# Side-chain substitutions in a minibinder against a fucose-specific lectin

The target is a fucose-specific lectin from Orbiliaceae, possibly a single domain of the protein.

Target sequence: MPYKFACLSSGTNLKFFKADPSNGNLYEQLNFNAQAGFGTGAPGTPIAACGLPNTTGSWNEYHVYYLNTSGVLQERYWTPTGGWTTGTINSLNYVLQASTSLTAAIWTTSSGSLQIRVYGTNTSGNIAEIAWGVSSGWILNRTVG

Starting binder, a helical chain of 63 residues: VNKLKLLKDVESEEFEDEHLKMMMEYAKKEGGTMTRKQAKINFDARSKEEKKEAFRALIKELQ

Backbone model:
Amino acid sequence: MPYKFACLSSGTNLKFFKADPSNGNLYEQLNFNAQAGFGTGAPGTPIAACGLPNTTGSWNEYHVYYLNTSGVLQERYWTPTGGWTTGTINSLNYVLQASTSLTAAIWTTSSGSLQIRVYGTNTSGNIAEIAWGVSSGWILNRTVG
Amino acid sequence: VNKLKLLKDVESEEFEDEHLKMMMEYAKKEGGTMTRKQAKINFDARSKEEKKEAFRALIKELQ
């Protein structure tokens, strides 16, 4: 069973995340010889990541999305001051198909407000957009298709 | 209701009630969904300063 994985870059600084298909354990690859666990999803879970680089070749934050054993969208995210933290989205019960692809994007608006979009296939077979913004937190938006 | 006045007491029941209603209104405006329970989960996860920032953003978005 193949690992699922996601990659981010900030200049020459790469982040590589993977999910062990046998047990759903999530790992950050530290180098070719070392990894650190940061969470657990369903066995075979898809995984997506997005991140905001800082100005010193590291990260202001990065976010990892995956599914739990009930197909509910999960987040673990990282900041330099807080380390790995469980996202509020884990409590919102956004159910996706177990076989979904996942993708995510993050940016800040011109006024500095954080925006995140997460996409996956819902149980009706449509592409759901799940959006973060400062105004309301996480919202389940209209489908993309 | 004077929404700017509510920012002076973000721990009040009135602030929370109005904030949750505005969150749900904004979600509907964006073509999405947010139940009051989901709005409460988002609201409770925020610090006092984050609640103020969010409330100001909602005022701007719903005007």
């Amino acid at each position: 069973m193949p690992y699922k994985f996601a990659c981010l870059s900030s200049g020459t600084n790469l982040k590589f995340f993977k999910a062990d298909p046998s047990n759903g354990n999530l790992y950050e690859q530290l180098n070719f010889n070392a990894q650190a666990g940061f969470g657990t999803g369903a066995p075979g879970t898809p995984i997506a990541a997005c991140g905001l680089p800082n100005t010193t070749g590291s990260w202001n934050e990065y976010h990892v999305y995956y599914l739990n054993t009930s197909g509910v969208l999960q987040e673990r995210y990282w900041t330099p001051t807080g380390g790995w933290t469980t996202g509020t989205i884990n409590s919102l019960n956004y159910v996706l198909q177990a076989s979904t692809s996942l993708t995510a994007a993050i940016w800040t608006t011109s006024s500095g407000s954080l925006q995140i979009r997460v996409y996956g296939t819902n149980t009706s077979g449509n592409i759901a957009e799940i959006a973060w913004g400062v105004s309301s937190g996480w919202i389940l938006n209209r489908t993309v298709g | 209701v004077n929404k700017l006045k509510l920012l002076k007491d973000v721990e009040s029941e009135e602030f929370e009630d109005e904030h949750l209603k505005m969150m749900m209104e904004y979600a509907k405006k964006e073509g999405g969904t947010m139940t009051r329970k989901q709005a409460k989960i988002n609201f409770d996860a925020r610090s006092k300063e984050e609640k103020k920032e969010a409330f100001r953003a909602l005022i701007k978005e719903l005007q």

The site centers on target residues Gly133 to Leu140, which include the Val134–Ser135 loop and the strand carrying Ile139, and extends to a helical patch at Thr88, Ser91 and Leu92. The binder's second helix lies against Ser135, Ser136 and Ile139, and the following loop forms a backbone hydrogen bond with Leu140. Its third helix covers the helical patch, and its fourth meets the Val134–Ser135 loop.

All structures and binding effects described here come from computation, not from experiment.

## 1. A57L

A57L is predicted to improve binding. Ala57, in the binder's fourth helix, only grazes target Val134 and Ser135, whereas leucine rests against both, probably filling space that a methyl group leaves open. Binder Arg46 and Ala54 also gain contacts with this region, while Met23 loses its hydrogen bond to target Ser136 and Tyr26 leaves Ser135. Leu57 is carried forward.

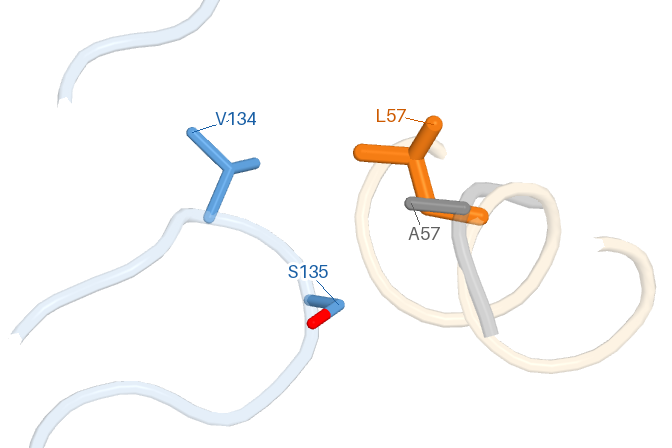
A57L beside target Val134 and Ser135, with the old side chain gray, the new one orange and target residues blue. Throughout, dashed lines are the polar contacts of just the one model drawn; the text goes by what most predictions agree on, which may be fewer bonds.

## 2. Y26N, N42D and A54M

With Y26N, N42D and A54M, the binder is far less likely to bind, by the model. No reliable complex emerges. In the best design so far, Tyr26 covers target Ile139, Asn42 touches Gly137 and hydrogen-bonds to the Trp138 backbone, and Ala54 sits against Ser135. Lost ring surface, a lost hydrogen-bond donor or crowding could each be responsible. The candidate is dropped.

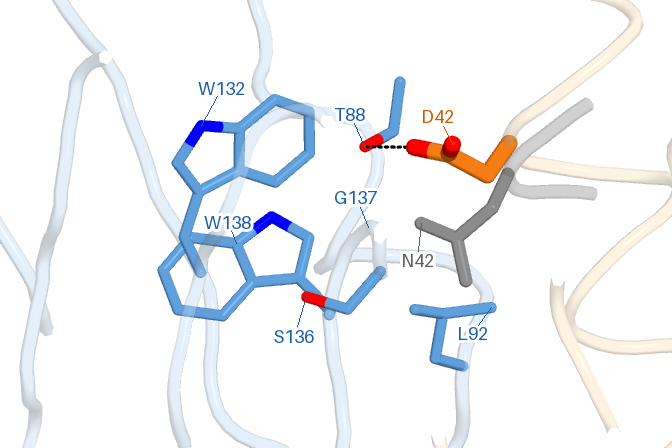
N42D near target Leu92, Gly137 and Trp138.

## 3. G32A

G32A is predicted to impair binding severely. Gly32, in the loop after the binder's second helix, lightly brushes target Ile139, Leu140 and Asn141, and the alanine variant cannot be placed with confidence. The loop may need a backbone conformation that favors glycine, especially as neighboring Thr33 pairs with the target strand. Glycine stays.

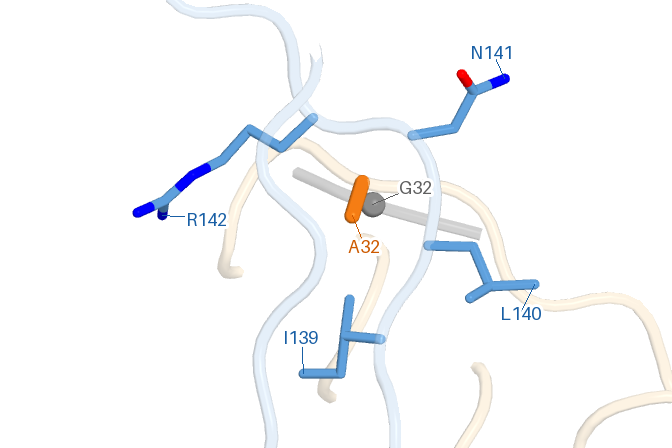
G32A beside target Ile139, Leu140 and Asn141.

## 4. E30Y

E30Y is predicted to be very harmful in this design. Glu30, in the binder's second helix, has a backbone-mediated hydrogen bond with target Arg142, and with tyrosine the model finds no dependable binding position. The contacts do not explain why. The substitution is not kept.

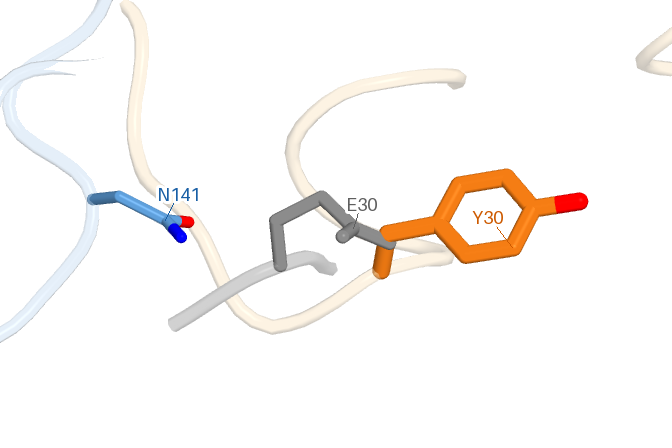
E30Y near target Asn141.

## 5. M23L, L57S and L58F

The modelled interaction gets much weaker with M23L, L57S and L58F. Binder Met23 had rested on target Ser136, Leu57 on Val134 and Ser135, and Leu58 on Ser135, but the candidate has no well-defined complex. Serine removes nonpolar bulk and phenylalanine may crowd the loop, although no single substitution can be blamed. All are discarded.

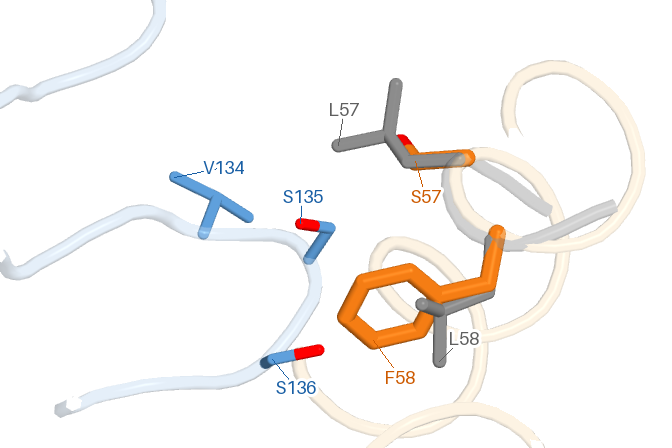
L57S and L58F, overlaid on the earlier design's pose, with target Val134, Ser135 and Ser136.

## 6. N2D, N42Q and K48D

Together, N2D, N42Q and K48D are predicted to strengthen binding. Binder positions 2 and 48 have no stable target contact before or after. Gln42, in the third helix, keeps asparagine's contact with target Gly137 and its hydrogen bond to the Trp138 backbone, and the longer side chain also lies against Leu92 and Trp138.

Elsewhere, binder Glu61 gains a hydrogen bond to target Ser135 and Tyr26 reaches Ser136, while Met34, Ala45 and Arg46 lose contact with Ile139, Thr88 and Ser136, respectively. Glutamine's reach is a plausible cause of the gain, but the added negative charge may also matter. All three are carried forward.

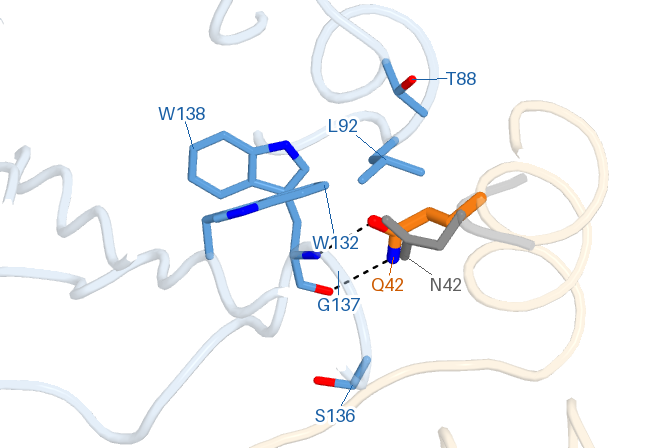
N42Q among target Leu92, Gly137 and Trp138.

## 7. Q38S

Q38S is predicted to weaken binding sharply. Gln38, in the binder's third helix, lies against target Leu92 and hydrogen-bonds to its backbone. Serine only skims Leu92 and Tyr94, apparently too short to do either job. Gln38 is retained.

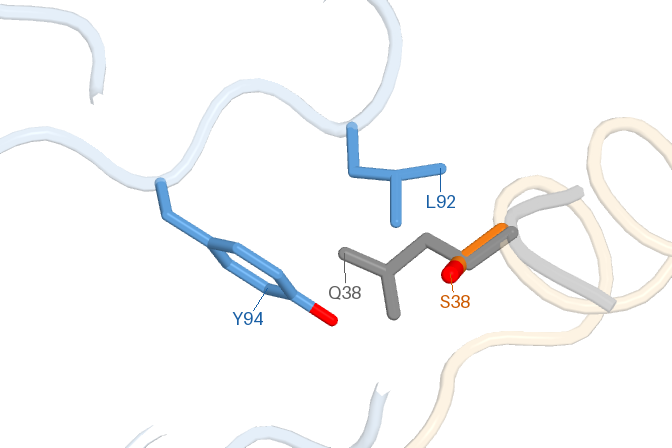
Q38S next to target Leu92 and Tyr94.

## 8. D9N, E13K and Q42N

The combination of D9N, E13K and Q42N is predicted to be very harmful. Binder positions 9 and 13 make no lasting target contact in either form. Asn42 preserves the Trp138 backbone hydrogen bond but gives up the packing against target Leu92 and Trp138. Binder Ala45 regains Thr88, and Tyr26 loses Ser136. The shorter amide, the more positive charge or both may account for the result, and the candidate is set aside.

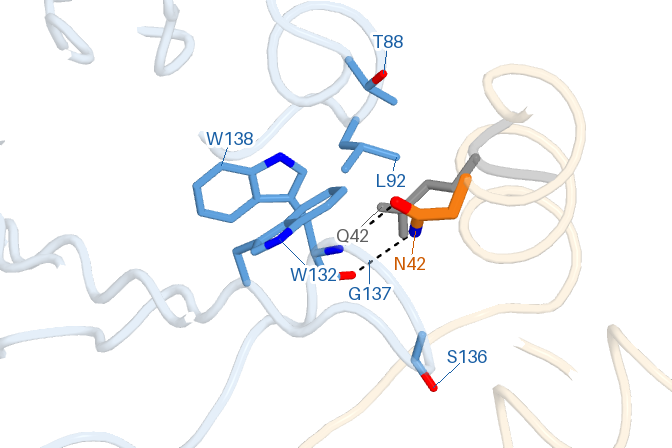
Q42N among target Leu92, Gly137 and Trp138.

## 9. A27D

A27D makes the design far less likely to bind, by the model. Ala27, in the binder's second helix, sits directly against target Ile139, and the aspartate variant yields no trustworthy complex. Burying a carboxylate against a hydrocarbon side chain is probably costly, since it sheds water without gaining a polar partner. Alanine remains.

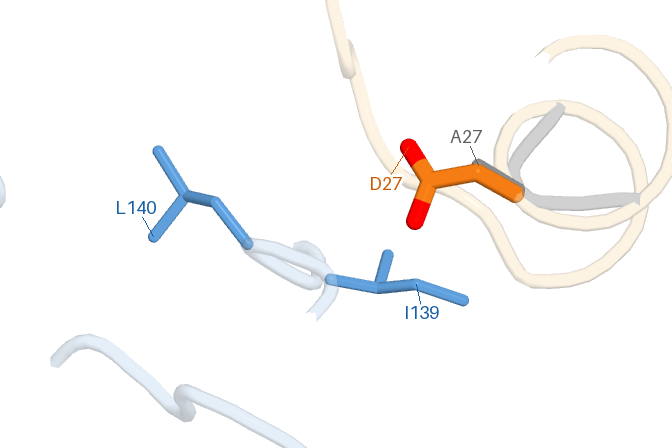
A27D, overlaid on the earlier design's pose, with target Ile139 and Leu140.

## 10. Q38I

Q38I is predicted to impair binding greatly. Binder Gln38's hydrogen bond and packing at target Leu92 give way to an uncertain placement of the whole binder. Isoleucine offers nonpolar surface but cannot hydrogen-bond through its side chain. With the serine result, this suggests that the position needs both length and a polar tip, and glutamine is kept.

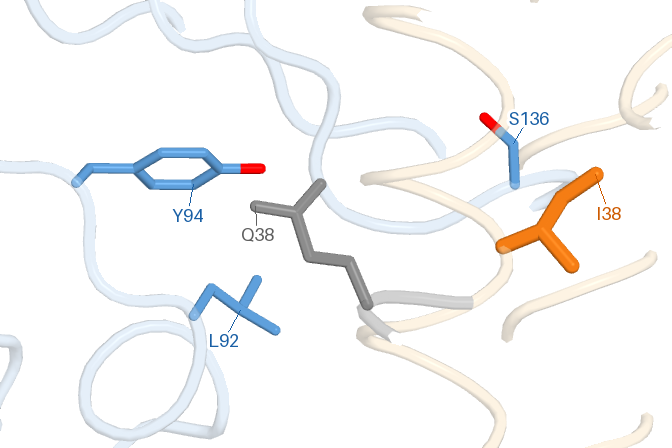
Q38I, overlaid on the earlier design's pose, with target Leu92 and Tyr94.

## 11. E61V

With E61V, the modelled interaction gets weaker. Glu61, in the binder's fourth helix, hydrogen-bonds to target Ser135, while valine makes no persistent target contact. Losing that bond is the simplest explanation. The best design so far is unchanged.

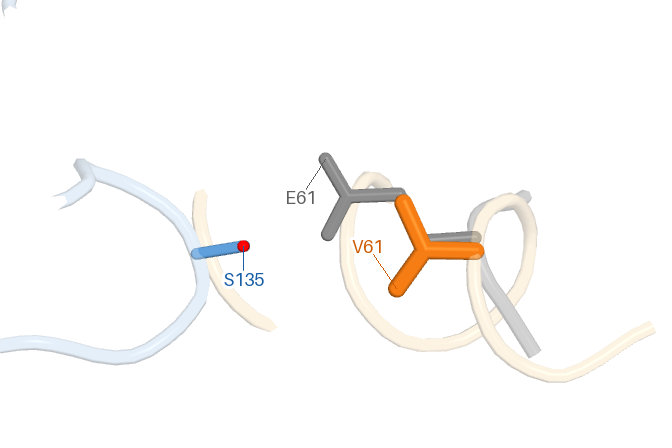
E61V near target Ser135.

## 12. E61L

E61L is also predicted to weaken binding. Leucine reaches just far enough to brush target Ser135 but cannot replace the hydrogen bond. Binder Met34 also loses contact with Ser136, and Leu57 with Val134. Both nonpolar replacements point to a preference for a polar partner here, and Glu61 stays.

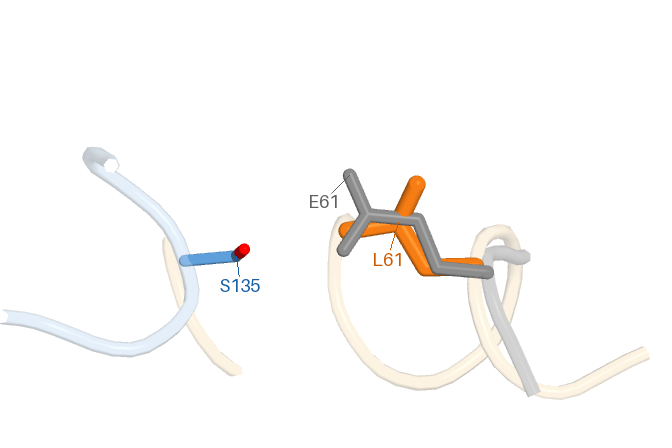
E61L near target Ser135.

## 13. E30Y

E30Y, now made in the design carrying Asp2, Gln42 and Asp48, is predicted to improve binding greatly. Here binder Glu30 only grazes target Asn141. Tyrosine hydrogen-bonds to Arg117, Glu129 and Arg142, lies against Ala131, Ile139 and Arg142, and has a backbone-mediated bond with Arg142. Binder Thr33 adds a hydrogen bond to the Leu140 backbone, and Met34 returns to Ile139.

Tyrosine appears to suit this mixed patch because its ring covers nonpolar surface while its hydroxyl engages charged groups. The same substitution fared very poorly in candidate 4, so its effect depends on the rest of the binder, perhaps through how securely the other contacts position it. Tyr30 is carried forward.

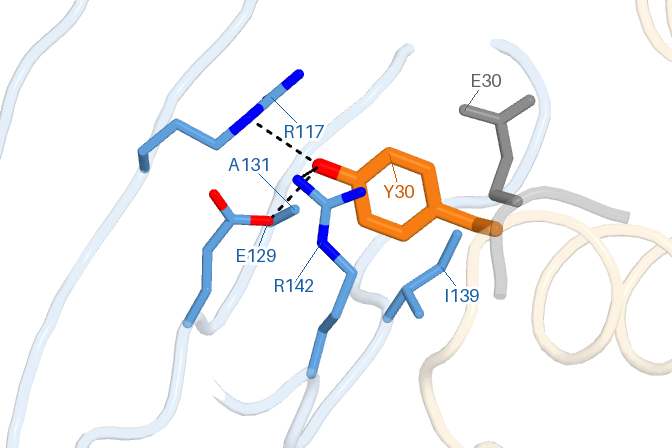
E30Y among target Arg117, Glu129, Ala131, Ile139 and Arg142.

## 14. Y30F, I41D and R46F

Y30F, I41D and R46F together are predicted to weaken binding drastically. The model settles on no convincing complex. Phe30 lacks the hydroxyl suited to target Arg117 and Glu129. Asp41 puts a charge where isoleucine met Ser91 and Leu92, and Phe46 cannot reproduce arginine's hydrogen bonds to the Val134 and Ser135 backbone. Their separate effects are unknown, and none is adopted.

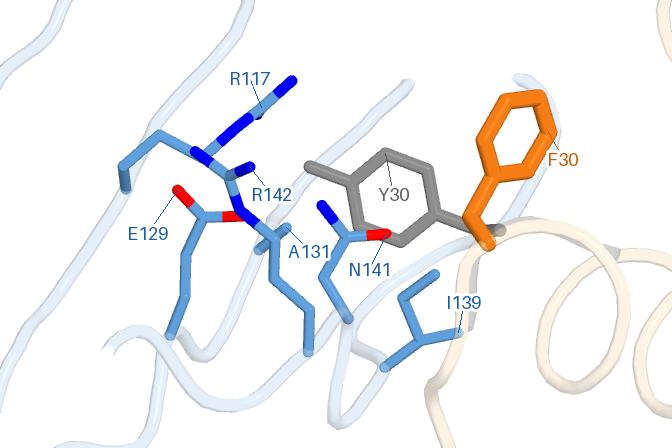
Y30F among target Arg117, Glu129, Ile139 and Arg142.

## 15. E11K

E11K is predicted to be very harmful. Neither residue at this binder loop position makes a steady target contact, yet binder Tyr30 loses its hydrogen bond to target Glu129 and its packing against Ile139 and Arg142. The charge reversal may act indirectly through the binder's fold or overall electrostatics, but the contacts do not show how. Glu11 is retained.

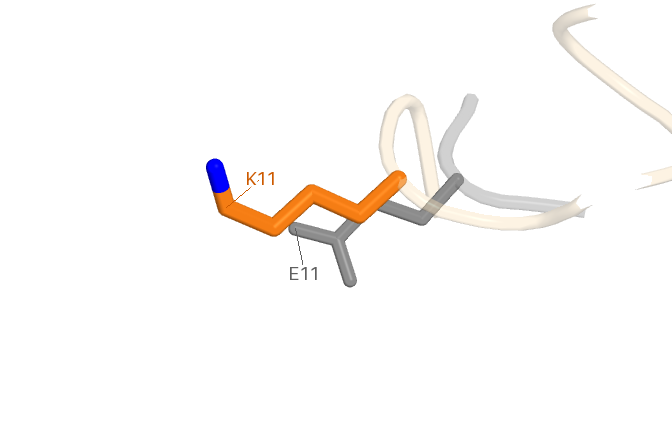
E11K, with no target residue close enough to be drawn.

## 16. A54V

With A54V, the design is much less likely to bind, by the model. Ala54, in the binder's fourth helix, lies against target Ser135, and valine leaves the complex poorly defined. A branched side chain may not fit this close approach, and valine is also less favorable in helices. Alanine stays.

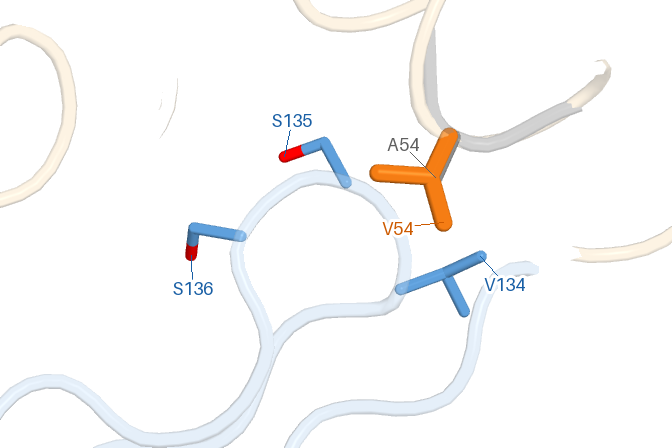
A54V, overlaid on the earlier design's pose, with target Val134, Ser135 and Ser136.

## 17. M34Q, Q42D and E61N

The modelled interaction gets far weaker with M34Q, Q42D and E61N. No credible arrangement is found. Gln34 adds polarity where methionine met target Ile139, Asp42 lacks the reach and amide that served Leu92 and Trp138, and Asn61 may fall short of Ser135. Any of these could contribute, and the candidate is dropped.

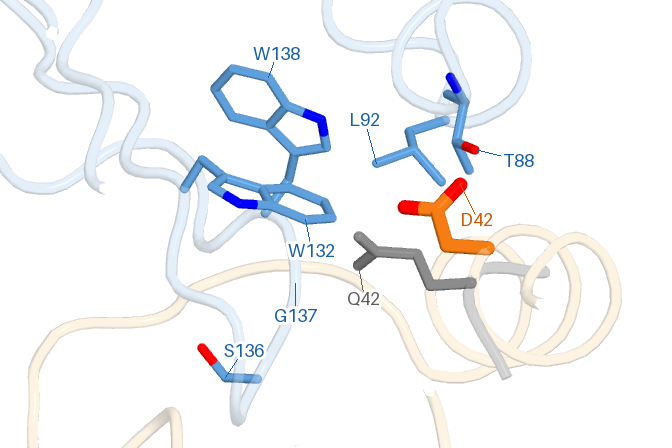
Q42D, overlaid on the earlier design's pose, with target Leu92, Gly137 and Trp138.

## 18. D9N

D9N alone is predicted to be harmless, leaving binding about the same. This binder loop position has no consistent target contact with either residue. The result suggests that E13K, Q42N or both drove the decline in candidate 8, although that design lacked Tyr30. With no clear gain, Asp9 is kept.

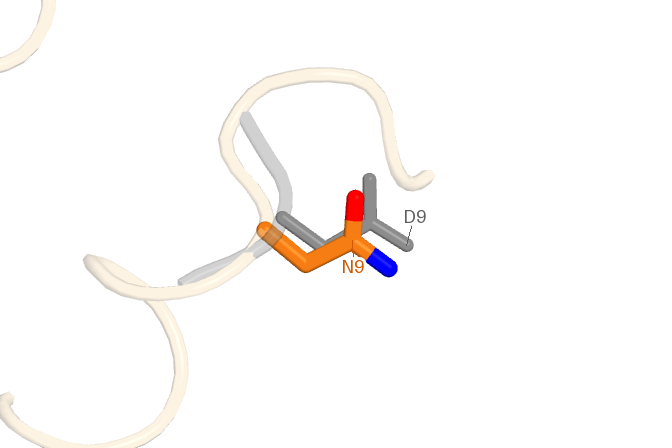
D9N, with no target residue close enough to be drawn.

## The resulting design

The best design overall is candidate 13, which differs from the start by N2D, E30Y, N42Q, K48D and A57L. It is predicted to bind much better than the starting binder, and its interface is modelled with confidence.

Final sequence: VDKLKLLKDVESEEFEDEHLKMMMEYAKKYGGTMTRKQAKIQFDARSDEEKKEAFRLLIKELQ

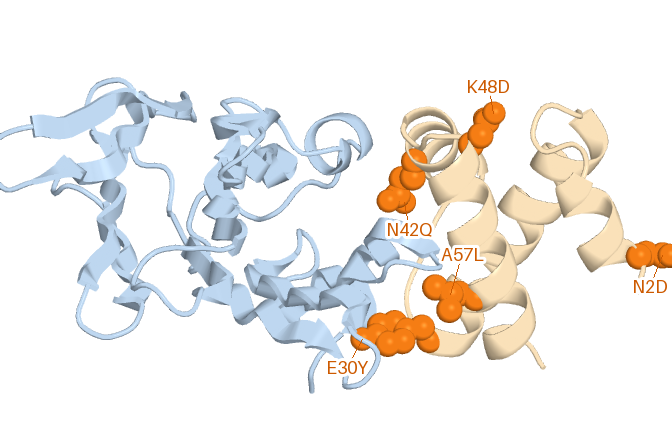
The final complex, with the target pale blue, the binder pale orange and the side chains that differ from the start as orange spheres.

## What the predictions favor against this target

Around target Ile139, the predictions favor nonpolar cover from binder Tyr26, a small Ala27 and Met34, with Gly32 preceding the Thr33–Leu140 backbone pairing. Tyrosine at position 30 extends this surface to Arg117, Glu129 and Arg142, though its benefit appears only in the design already carrying Asp2, Gln42 and Asp48.

Near target Leu92 and Trp138, they favor long amides at binder positions 38 and 42 that both pack and hydrogen-bond to the target backbone, with nonpolar Ile41 alongside. At the Val134–Ser135 loop, they favor a small Ala54, a larger Leu57 beside Leu58, and hydrogen bonds from Arg46 and Glu61.

The predictions argue against a charge at binder position 27, even modest extra bulk at 32 or 54, a short or purely nonpolar residue at 38, and a nonpolar one at 61. Glutamate-to-lysine changes away from the interface also call for caution, since E11K alone is predicted to impair binding greatly without touching the target.